# Editing a minibinder against dihydrofolate reductase

The target was dihydrofolate reductase from Pseudomonadota.

Target sequence: MPIVSLIVARARNGVIGRDNQMPWHLPEDLRYFKRVTMGKPVIMGRNTWESLGKPLPGRDNIVVTRNANYHAAGALVVDSVETAIQRAKQLATEKNCEEIMIIGGAQIYREALPLVQRAYITEIDADIDGDAFFPTLEGNWQETARESHAPCEKNPYAYSFAVLERASA

Starting binder: DIKEKIFNFITKFFTFLFRLLDFLREFLSKKDSKLSKKLKKYVKKLYKFVYKIFIFFVLNFDP

Computed backbone of the complex, before any changes:
């Protein structure tokens, strides 16, 4: 069965968004996002879909919305996170892919989190003003990898790519 | 390597644009006039548009 994972970039204070967009501009995080998600089904809410403007290429795009009449050209539209995960697992199995990716936003993370087994978290080492927050990771999580980066010409913030996995009992 | 140099040049340009638009948004937020509120709205819309182009470029450009 494919692993249910999420990927998110968050500030030190938990912010993941401002005005339906990320409040930072970190090209290396977007390259990491592409690297982690390529070839895998991706699950997102309507606001995230609209902020992207187009389907993510090379990935099966699934959009969660309660609006039955919503049209998202190039994406599969479903009405719940549970249905999205079921459809993503089917697509992943058909392509011999062992992981599906939840890519946001905040409401989708909250609804999916009880089902998530792995979290790819980019930690931005700054407190940043925003209006969308990543939910508290409840339960037993163990950090299995971390790659830290100093500020650079393209990004004034230090950041780390962390991987957390839900510990089994 | 010409692709990586092009990628770096373009992402630097976007970084400059975002910094400029953020500065303008913050500057206009400190003013309290009908014109400044209207300009802030347009700057916010422009930011969202530029952001979509930036995301598209980074996610589709294959260096």
């Amino acid at each position: 069965m494919p692993i249910v994972s999420l990927i998110v970039a968050r500030a030190r204070n938990g912010v993941i968004g401002r005005d339906n967009q990320m409040p930072w501009h970190l090209p290396e995080d977007l390259r990491y996002f592409k690297r982690v998600t390529m070839g895998k089904p991706v699950i997102m809410g309507r606001n995230t879909w609209e902020s992207l403007g187009k389907p993510l290429p090379g990935r099966d795009n699934i959009v969660v919305t309660r609006n039955a009449n919503y049209h998202a050209a190039g994406a599969l539209v479903v009405d719940s996170v549970e249905t999205a995960i079921q459809r993503a697992k089917q697509l992943a199995t058909e392509k011999n892919c062992e992981e599906i990716m939840i890519i946001g936003g905040a409401q989708i993370y909250r609804e999916a989190l009880p089902l998530v087994q792995r979290a790819y978290i980019t930690e931005i080492d700054a407190d940043i003003d925003g209006d969308a927050f990543f939910p508290t990771l409840e339960g037993n999580w163990q950090e299995t990898a971390r790659e830290s980066h100093a500020p650079c010409e393209k990004n004034p913030y230090a950041y780390s790519f962390a991987v957390l996995e839900r510990a089994s009992a | 390597d010409i692709k990586e140099k092009i990628f770096n040049f373009i992402t630097k340009f976007f970084t400059f644009l975002f910094r400029l638009l953020d500065f303008l948004r913050e500057f206009l937020s400190k003013k309290d006039s009908k014109l400044s509120k209207k300009l802030k709205k347009y700057v916010k819309k422009l930011y969202k548009f530029v952001y979509k182009i930036f995301i598209f470029f980074v996610l589709n450009f294959d260096p």

All structures and changes in binding described here were computed, not measured.

## Mutant 1: F7W/K12Y/F56W

These edits put large aromatic rings at binder positions 7 and 12 in the first helix and 56 in the second. The starting binder could not be placed reliably on the target, so the old residues had no assignable partners. With the edits, it was predicted to grip about the same. Its placement remained uncertain, and the parent sequence was kept.

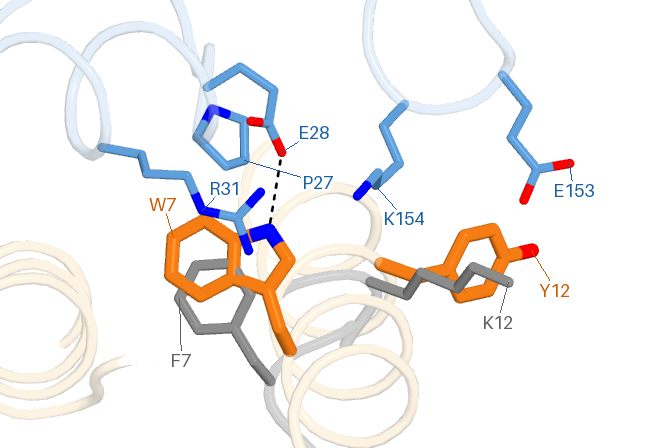
F7W/K12Y near target Pro27, Arg31 and Lys154, with old side chains gray, new ones orange and target residues blue. Each close-up shows one of several predicted models, with close polar atoms joined by dashes; a bond that most other predictions lack is treated as absent in the text.

## Mutant 2: T11Y/D62Q/P63Y

Binder Thr11 lay in the first helix and Asp62 and Pro63 in the tail, all without known contacts. Mutant and parent sequence were predicted to bind about equally. Adding rings and removing a negative charge yielded no dependable pose, and the edits were dropped.

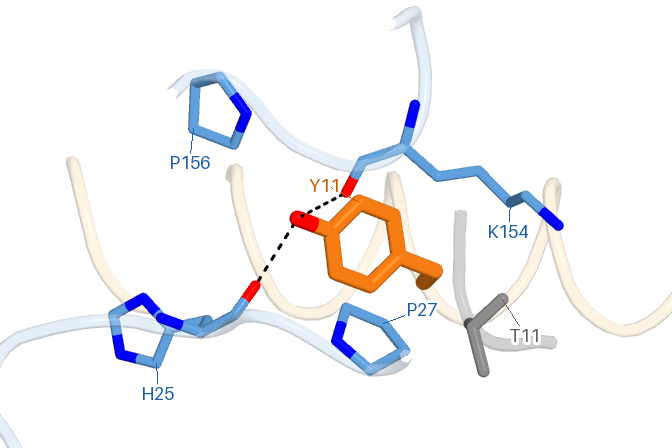
T11Y near target His25, Pro27 and Lys154.

## Mutant 3: F7Y/K52R/N60T

Conservative edits replaced binder Phe7 in the first helix and Lys52 and Asn60 in the second, whose partners were likewise unknown. Together they had no clear effect on predicted binding. The binder still lacked a settled position, so the parent sequence stood.

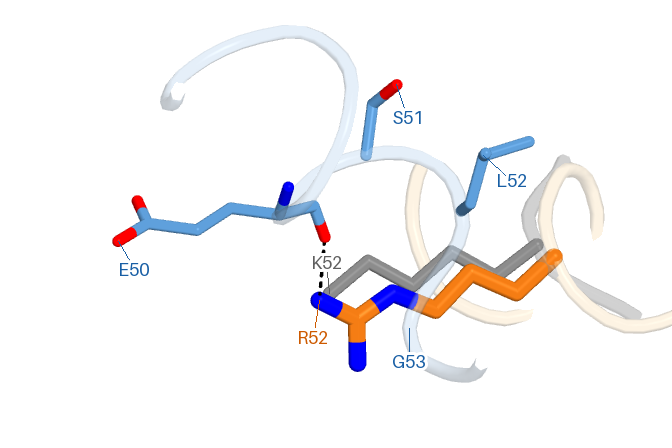
K52R near target Glu50, Ser51 and Leu52.

## Mutant 4: Y42I

Binder Tyr42, in the second helix and with no established contact, gave way to an aliphatic side chain. With Y42I, the modelled grip was about the same. No interface emerged to interpret, and the edit was discarded.

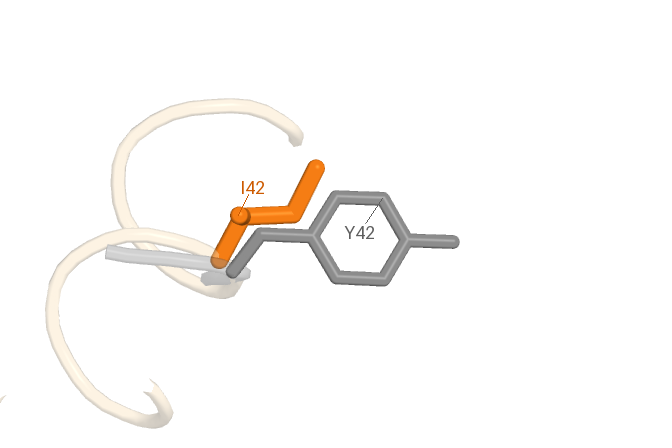
Y42I, with no target residue close enough to draw.

## Mutant 5: K44R/F54L/F56Y

Binder Lys44, Phe54 and Phe56, all in the second helix, had no identifiable partners. Against the parent sequence, this mutant was expected to bind much the same. It too could not be placed with confidence and was set aside.

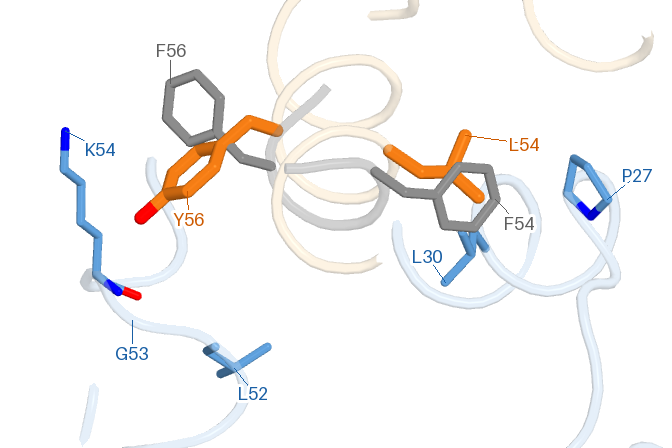
F54L/F56Y near target Pro27, Leu30 and Lys54.

## Mutant 6: E4L/Y51T/K52R

These edits replaced binder Glu4 in the first helix and Tyr51 and Lys52 in the second, again without known contacts. The predicted effect on binding was favorable, and this mutant became the parent sequence.

A defined pose appeared. Binder Thr51 rested against target His25, while binder Arg52 hydrogen-bonded to the backbone of target Glu50 and Ser51 and touched Leu52. Binder Leu4 made no lasting contact. K52R had not sufficed in mutant 3, so the smaller residue at 51 may have let the helix approach, although no mutant isolated that edit.

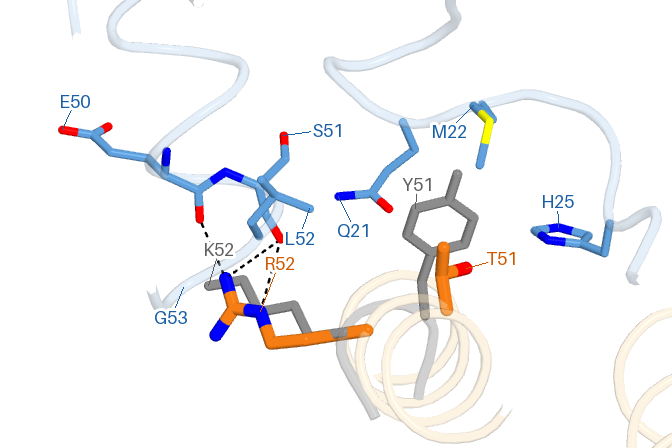
Y51T/K52R near target Met22, His25, Glu50 and Ser51.

## Mutant 7: V58I

Binder Val58, in the second helix, lay against target Pro27 and Leu30. With V58I, the binder was predicted to hold the target about as well as before. Isoleucine kept the same nonpolar partners, suggesting that its extra carbon fitted but added little. Small contact gains elsewhere brought no clear benefit, and valine stayed.

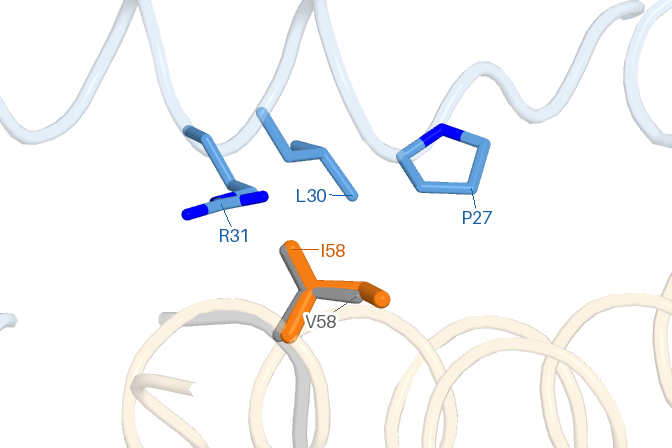
V58I beside target Pro27, Leu30 and Arg31.

## Mutant 8: F18A

Binder Phe18, in the first helix, touched target His25. The alanine mutant was predicted to bind tighter than the parent sequence and replaced it.

Ala18 still reached target His25, and binder Thr51 and Phe54 gained contact with target Met22. The ring had probably been too bulky, and removing it may have let the second helix settle closer. A residue can touch the target and still be in the way.

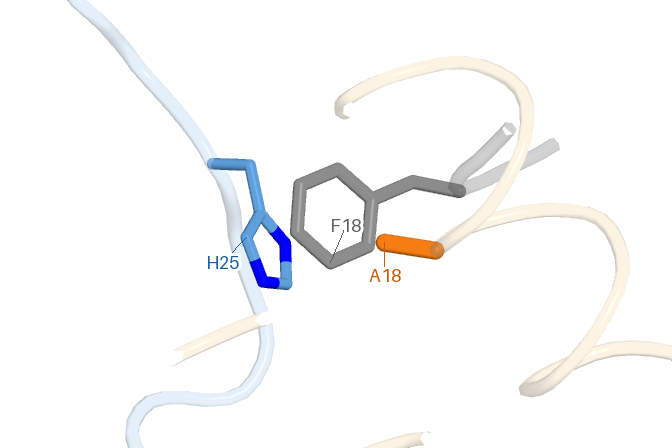
F18A beside target His25.

## Mutant 9: T15V/R25L/F56Q

In the binder's first helix, Thr15 grazed target His25 and Lys154, and Arg25 lay against target Arg18 despite their like charges. Binder Phe56 contacted target Leu52, Lys54 and Leu56. The edits were strongly unfavorable for predicted binding and were dropped.

Binder Val15 met target Pro27 and Lys154, but Leu25 had no steady partner. Binder Gln56 hydrogen-bonded to the backbone of target Leu52 and touched Lys54, yet gave up the ring's packing against both leucines. Binder Thr51 also left target Met22. Lost nonpolar contact may have outweighed the new hydrogen bonds, though no single edit could be blamed.

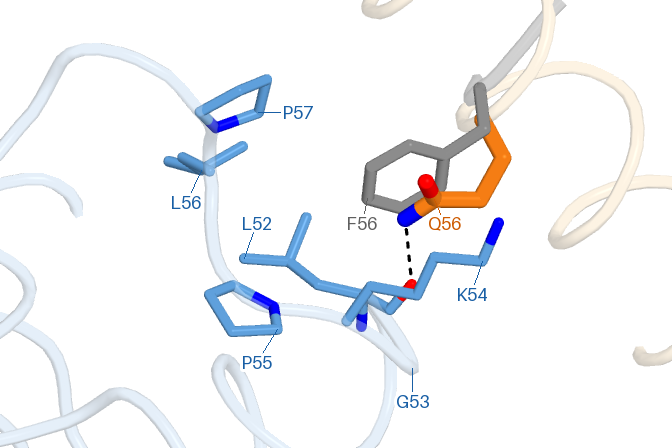
F56Q near target Leu52, Lys54 and Leu56.

## Mutant 10: D22E/R52V/F54S

Binder Asp22 formed a salt bridge with target Arg18, and binder Arg52 bonded to the backbone of target Glu50 and Ser51. Binder Phe54 covered target Met22, His25, Pro27 and Leu30. With these edits, the predicted grip was far worse, and the parent sequence was retained.

The defined pose vanished. Valine's side chain cannot donate hydrogen bonds, serine cannot cover a broad nonpolar patch, and glutamate's extra length can misplace a salt bridge. Any of these might have contributed.

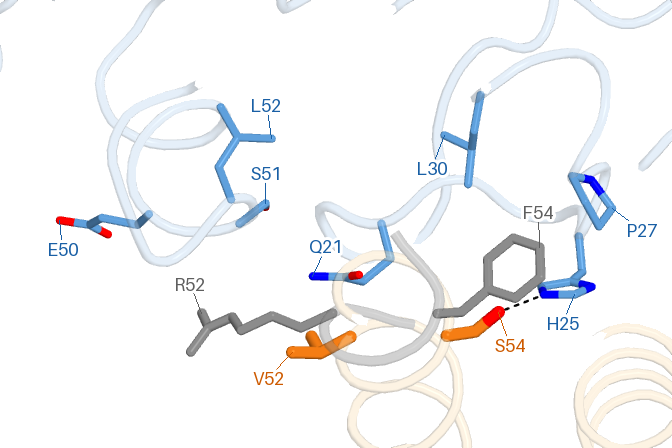
R52V/F54S near target His25, Pro27, Leu30 and Glu50.

## Mutant 11: F7L/Y47I/I55V

Binder Phe7 touched target Arg31. In the second helix, Tyr47 lay against target Gln21 and His25 and hydrogen-bonded to the Met22 backbone, while Ile55 contacted target Met22 and Leu30. The mutant was predicted to bind far more weakly than the parent sequence and was discarded.

Binder Leu7 and Ile47 had no persistent contacts, and Val55 reached only target Met22. All three side chains had shrunk, probably leaving gaps that new hydrogen bonds from binder Arg19 could not offset.

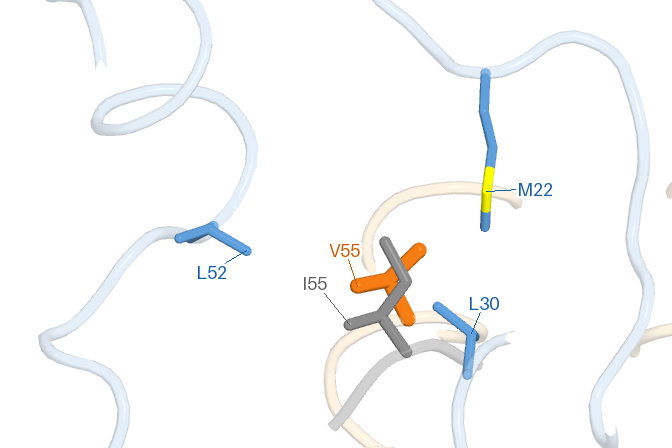
I55V near target Met22, Leu30 and Leu52.

## Mutant 12: T15I/S33T/Y47F

Binder Thr15 only brushed target His25 and Lys154, and Ser33, in the connecting loop, had no regular partner. Binder Tyr47 still met target Gln21, Met22 and His25. The predicted effect was favorable, and all three edits entered the parent sequence.

Binder Ile15 nestled against target Pro27 and Lys154, Phe47 lay on target Pro23 and His25, and Thr33 stayed off the interface. Binder Arg25 gained a salt bridge to target Asp129, and binder Lys48 bonded to the backbone of target Asp19, although some packing elsewhere was lost. Set beside Y47I, this suggested that the ring at 47 mattered more than its hydroxyl. Valine at 15 had reached the same partners in mutant 9, so those contacts alone did not guarantee a gain.

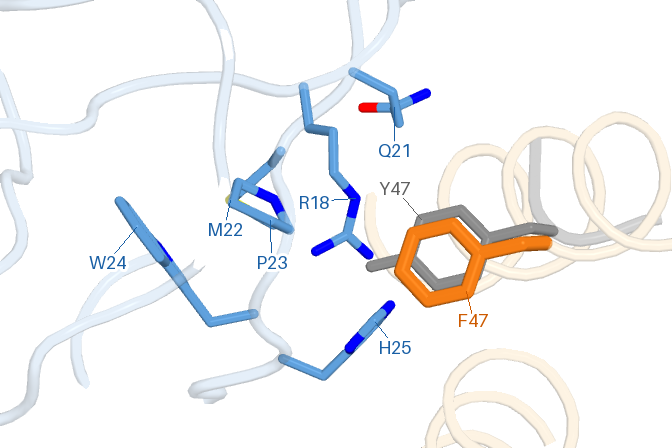
Y47F near target Met22, Pro23 and His25.

## Mutant 13: N60F

Binder Asn60, at the end of the second helix, made glancing contact with target Pro57. With N60F, the binder was predicted to grip worse, so asparagine stayed. The ring pressed against target Pro57, but binder Arg52 lost its bond to the backbone of target Glu50. Bulk at this edge may have shifted the helix.

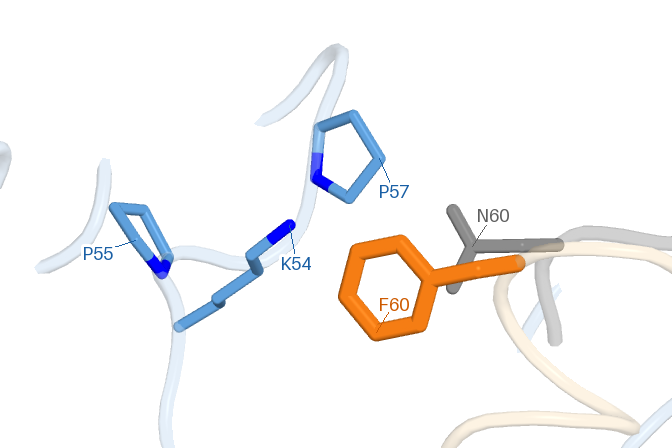
N60F near target Lys54, Pro55 and Pro57.

## Mutant 14: K12S/E26K/R52K

Binder Lys12 formed a salt bridge with target Glu153 and touched Lys154, while binder Glu26 had no stable partner. Binder Arg52 bonded to the backbone of target Glu50 and touched Gly53. The mutant was predicted to bind tighter and became the parent sequence.

Binder Ser12 only skimmed target Lys154, which gained a hydrogen bond from binder Thr11. Binder Lys26 just reached target Asp129, and the restored Lys52 kept the bond to target Glu50 and touched Ser51. Moving positive charge away from target Lys154 and toward Asp129 may have helped. The contacts did not fully explain the gain, since salt bridges to target Glu153 and Arg31 were lost.

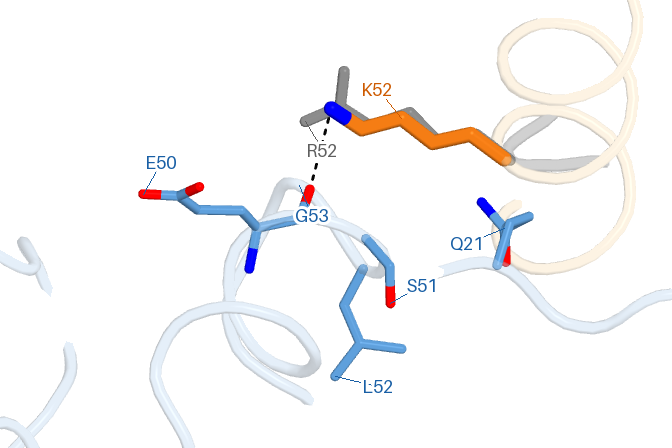
R52K near target Glu50, Ser51 and Gly53.

## Mutant 15: N60F

In the updated parent sequence, binder Asn60 still made only slight contact with target Pro57. N60F was unfavorable for predicted binding here too and was dropped.

The ring spread across target Lys54, Pro55 and Pro57, and the salt bridge from binder Asp62 to target Arg31 returned. However, hydrogen bonds from binder Thr11 to target Lys154 and from the binder Leu59 backbone to target Lys34 disappeared. In both backgrounds, local packing seemed to come at the cost of hydrogen bonds elsewhere.

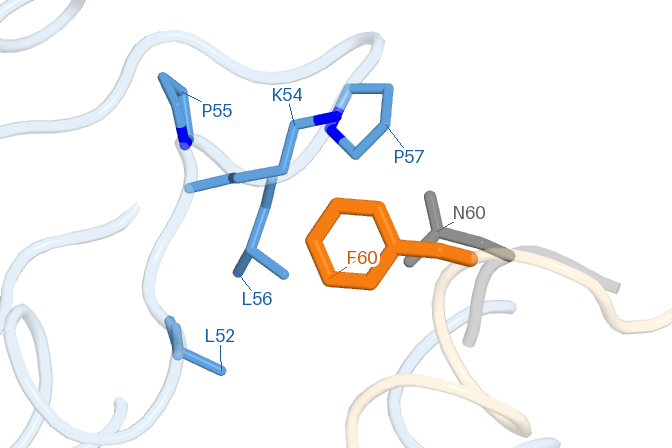
N60F near target Lys54, Pro55, Leu56 and Pro57.

## Mutant 16: V58L

Binder Val58 still sat against target Pro27 and Leu30. With V58L, the modelled grip was far worse, and valine was kept. The binder no longer had a reliable pose. Isoleucine, the same size as leucine, had been tolerated in an earlier background, so shape was the likelier cause. Valine and isoleucine branch at the beta carbon, whereas leucine branches farther out and may have crowded the target.

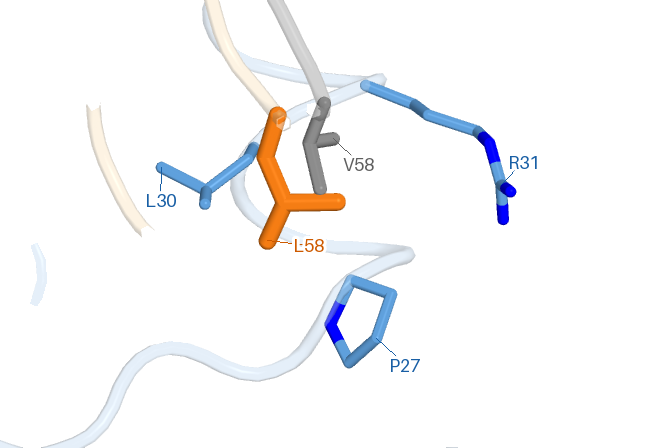
V58L near target Pro27, Leu30 and Arg31.

## The final design

Mutant 14 was the best overall, with a confidently modelled interface and far better predicted binding than the start. It carried E4L/K12S/T15I/F18A/E26K/S33T/Y47F/Y51T.

Final binder: DIKLKIFNFITSFFIFLARLLDFLRKFLSKKDTKLSKKLKKYVKKLFKFVTKIFIFFVLNFDP

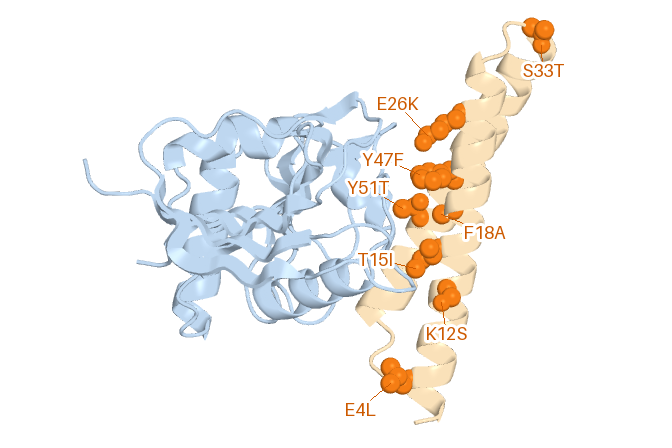
The final complex, with the target pale blue, the binder pale orange and side chains that differ from the start as orange spheres.

## What the predictions favored

The interface centered on target Met22, Pro23, His25, Pro27 and Leu30. The predictions favored covering this patch with aromatic rings at binder 47 and 54 and aliphatic side chains at 15, 55, 58 and 59, with valine or isoleucine at 58. Near target His25 they favored small residues: alanine at binder 18 and, less certainly, threonine at 51.

Polar contacts surrounded this core. Binder Asp22, Arg25 and Lys44 formed salt bridges with target Arg18, Asp129 and Asp19, respectively. Binder Asn8, Thr11 and Arg19 hydrogen-bonded to target Lys154, and binder Lys48 to target Asp19 and Gln21. Either lysine or arginine at binder 52 reached the backbone of target Glu50.

The clearest things to avoid, by prediction, were phenylalanine at binder 18 or 60 and leucine at 58. Combinations that removed the rings at 47, 54 or 56 or shortened Ile55 also fared much worse, although those edits were never tested alone.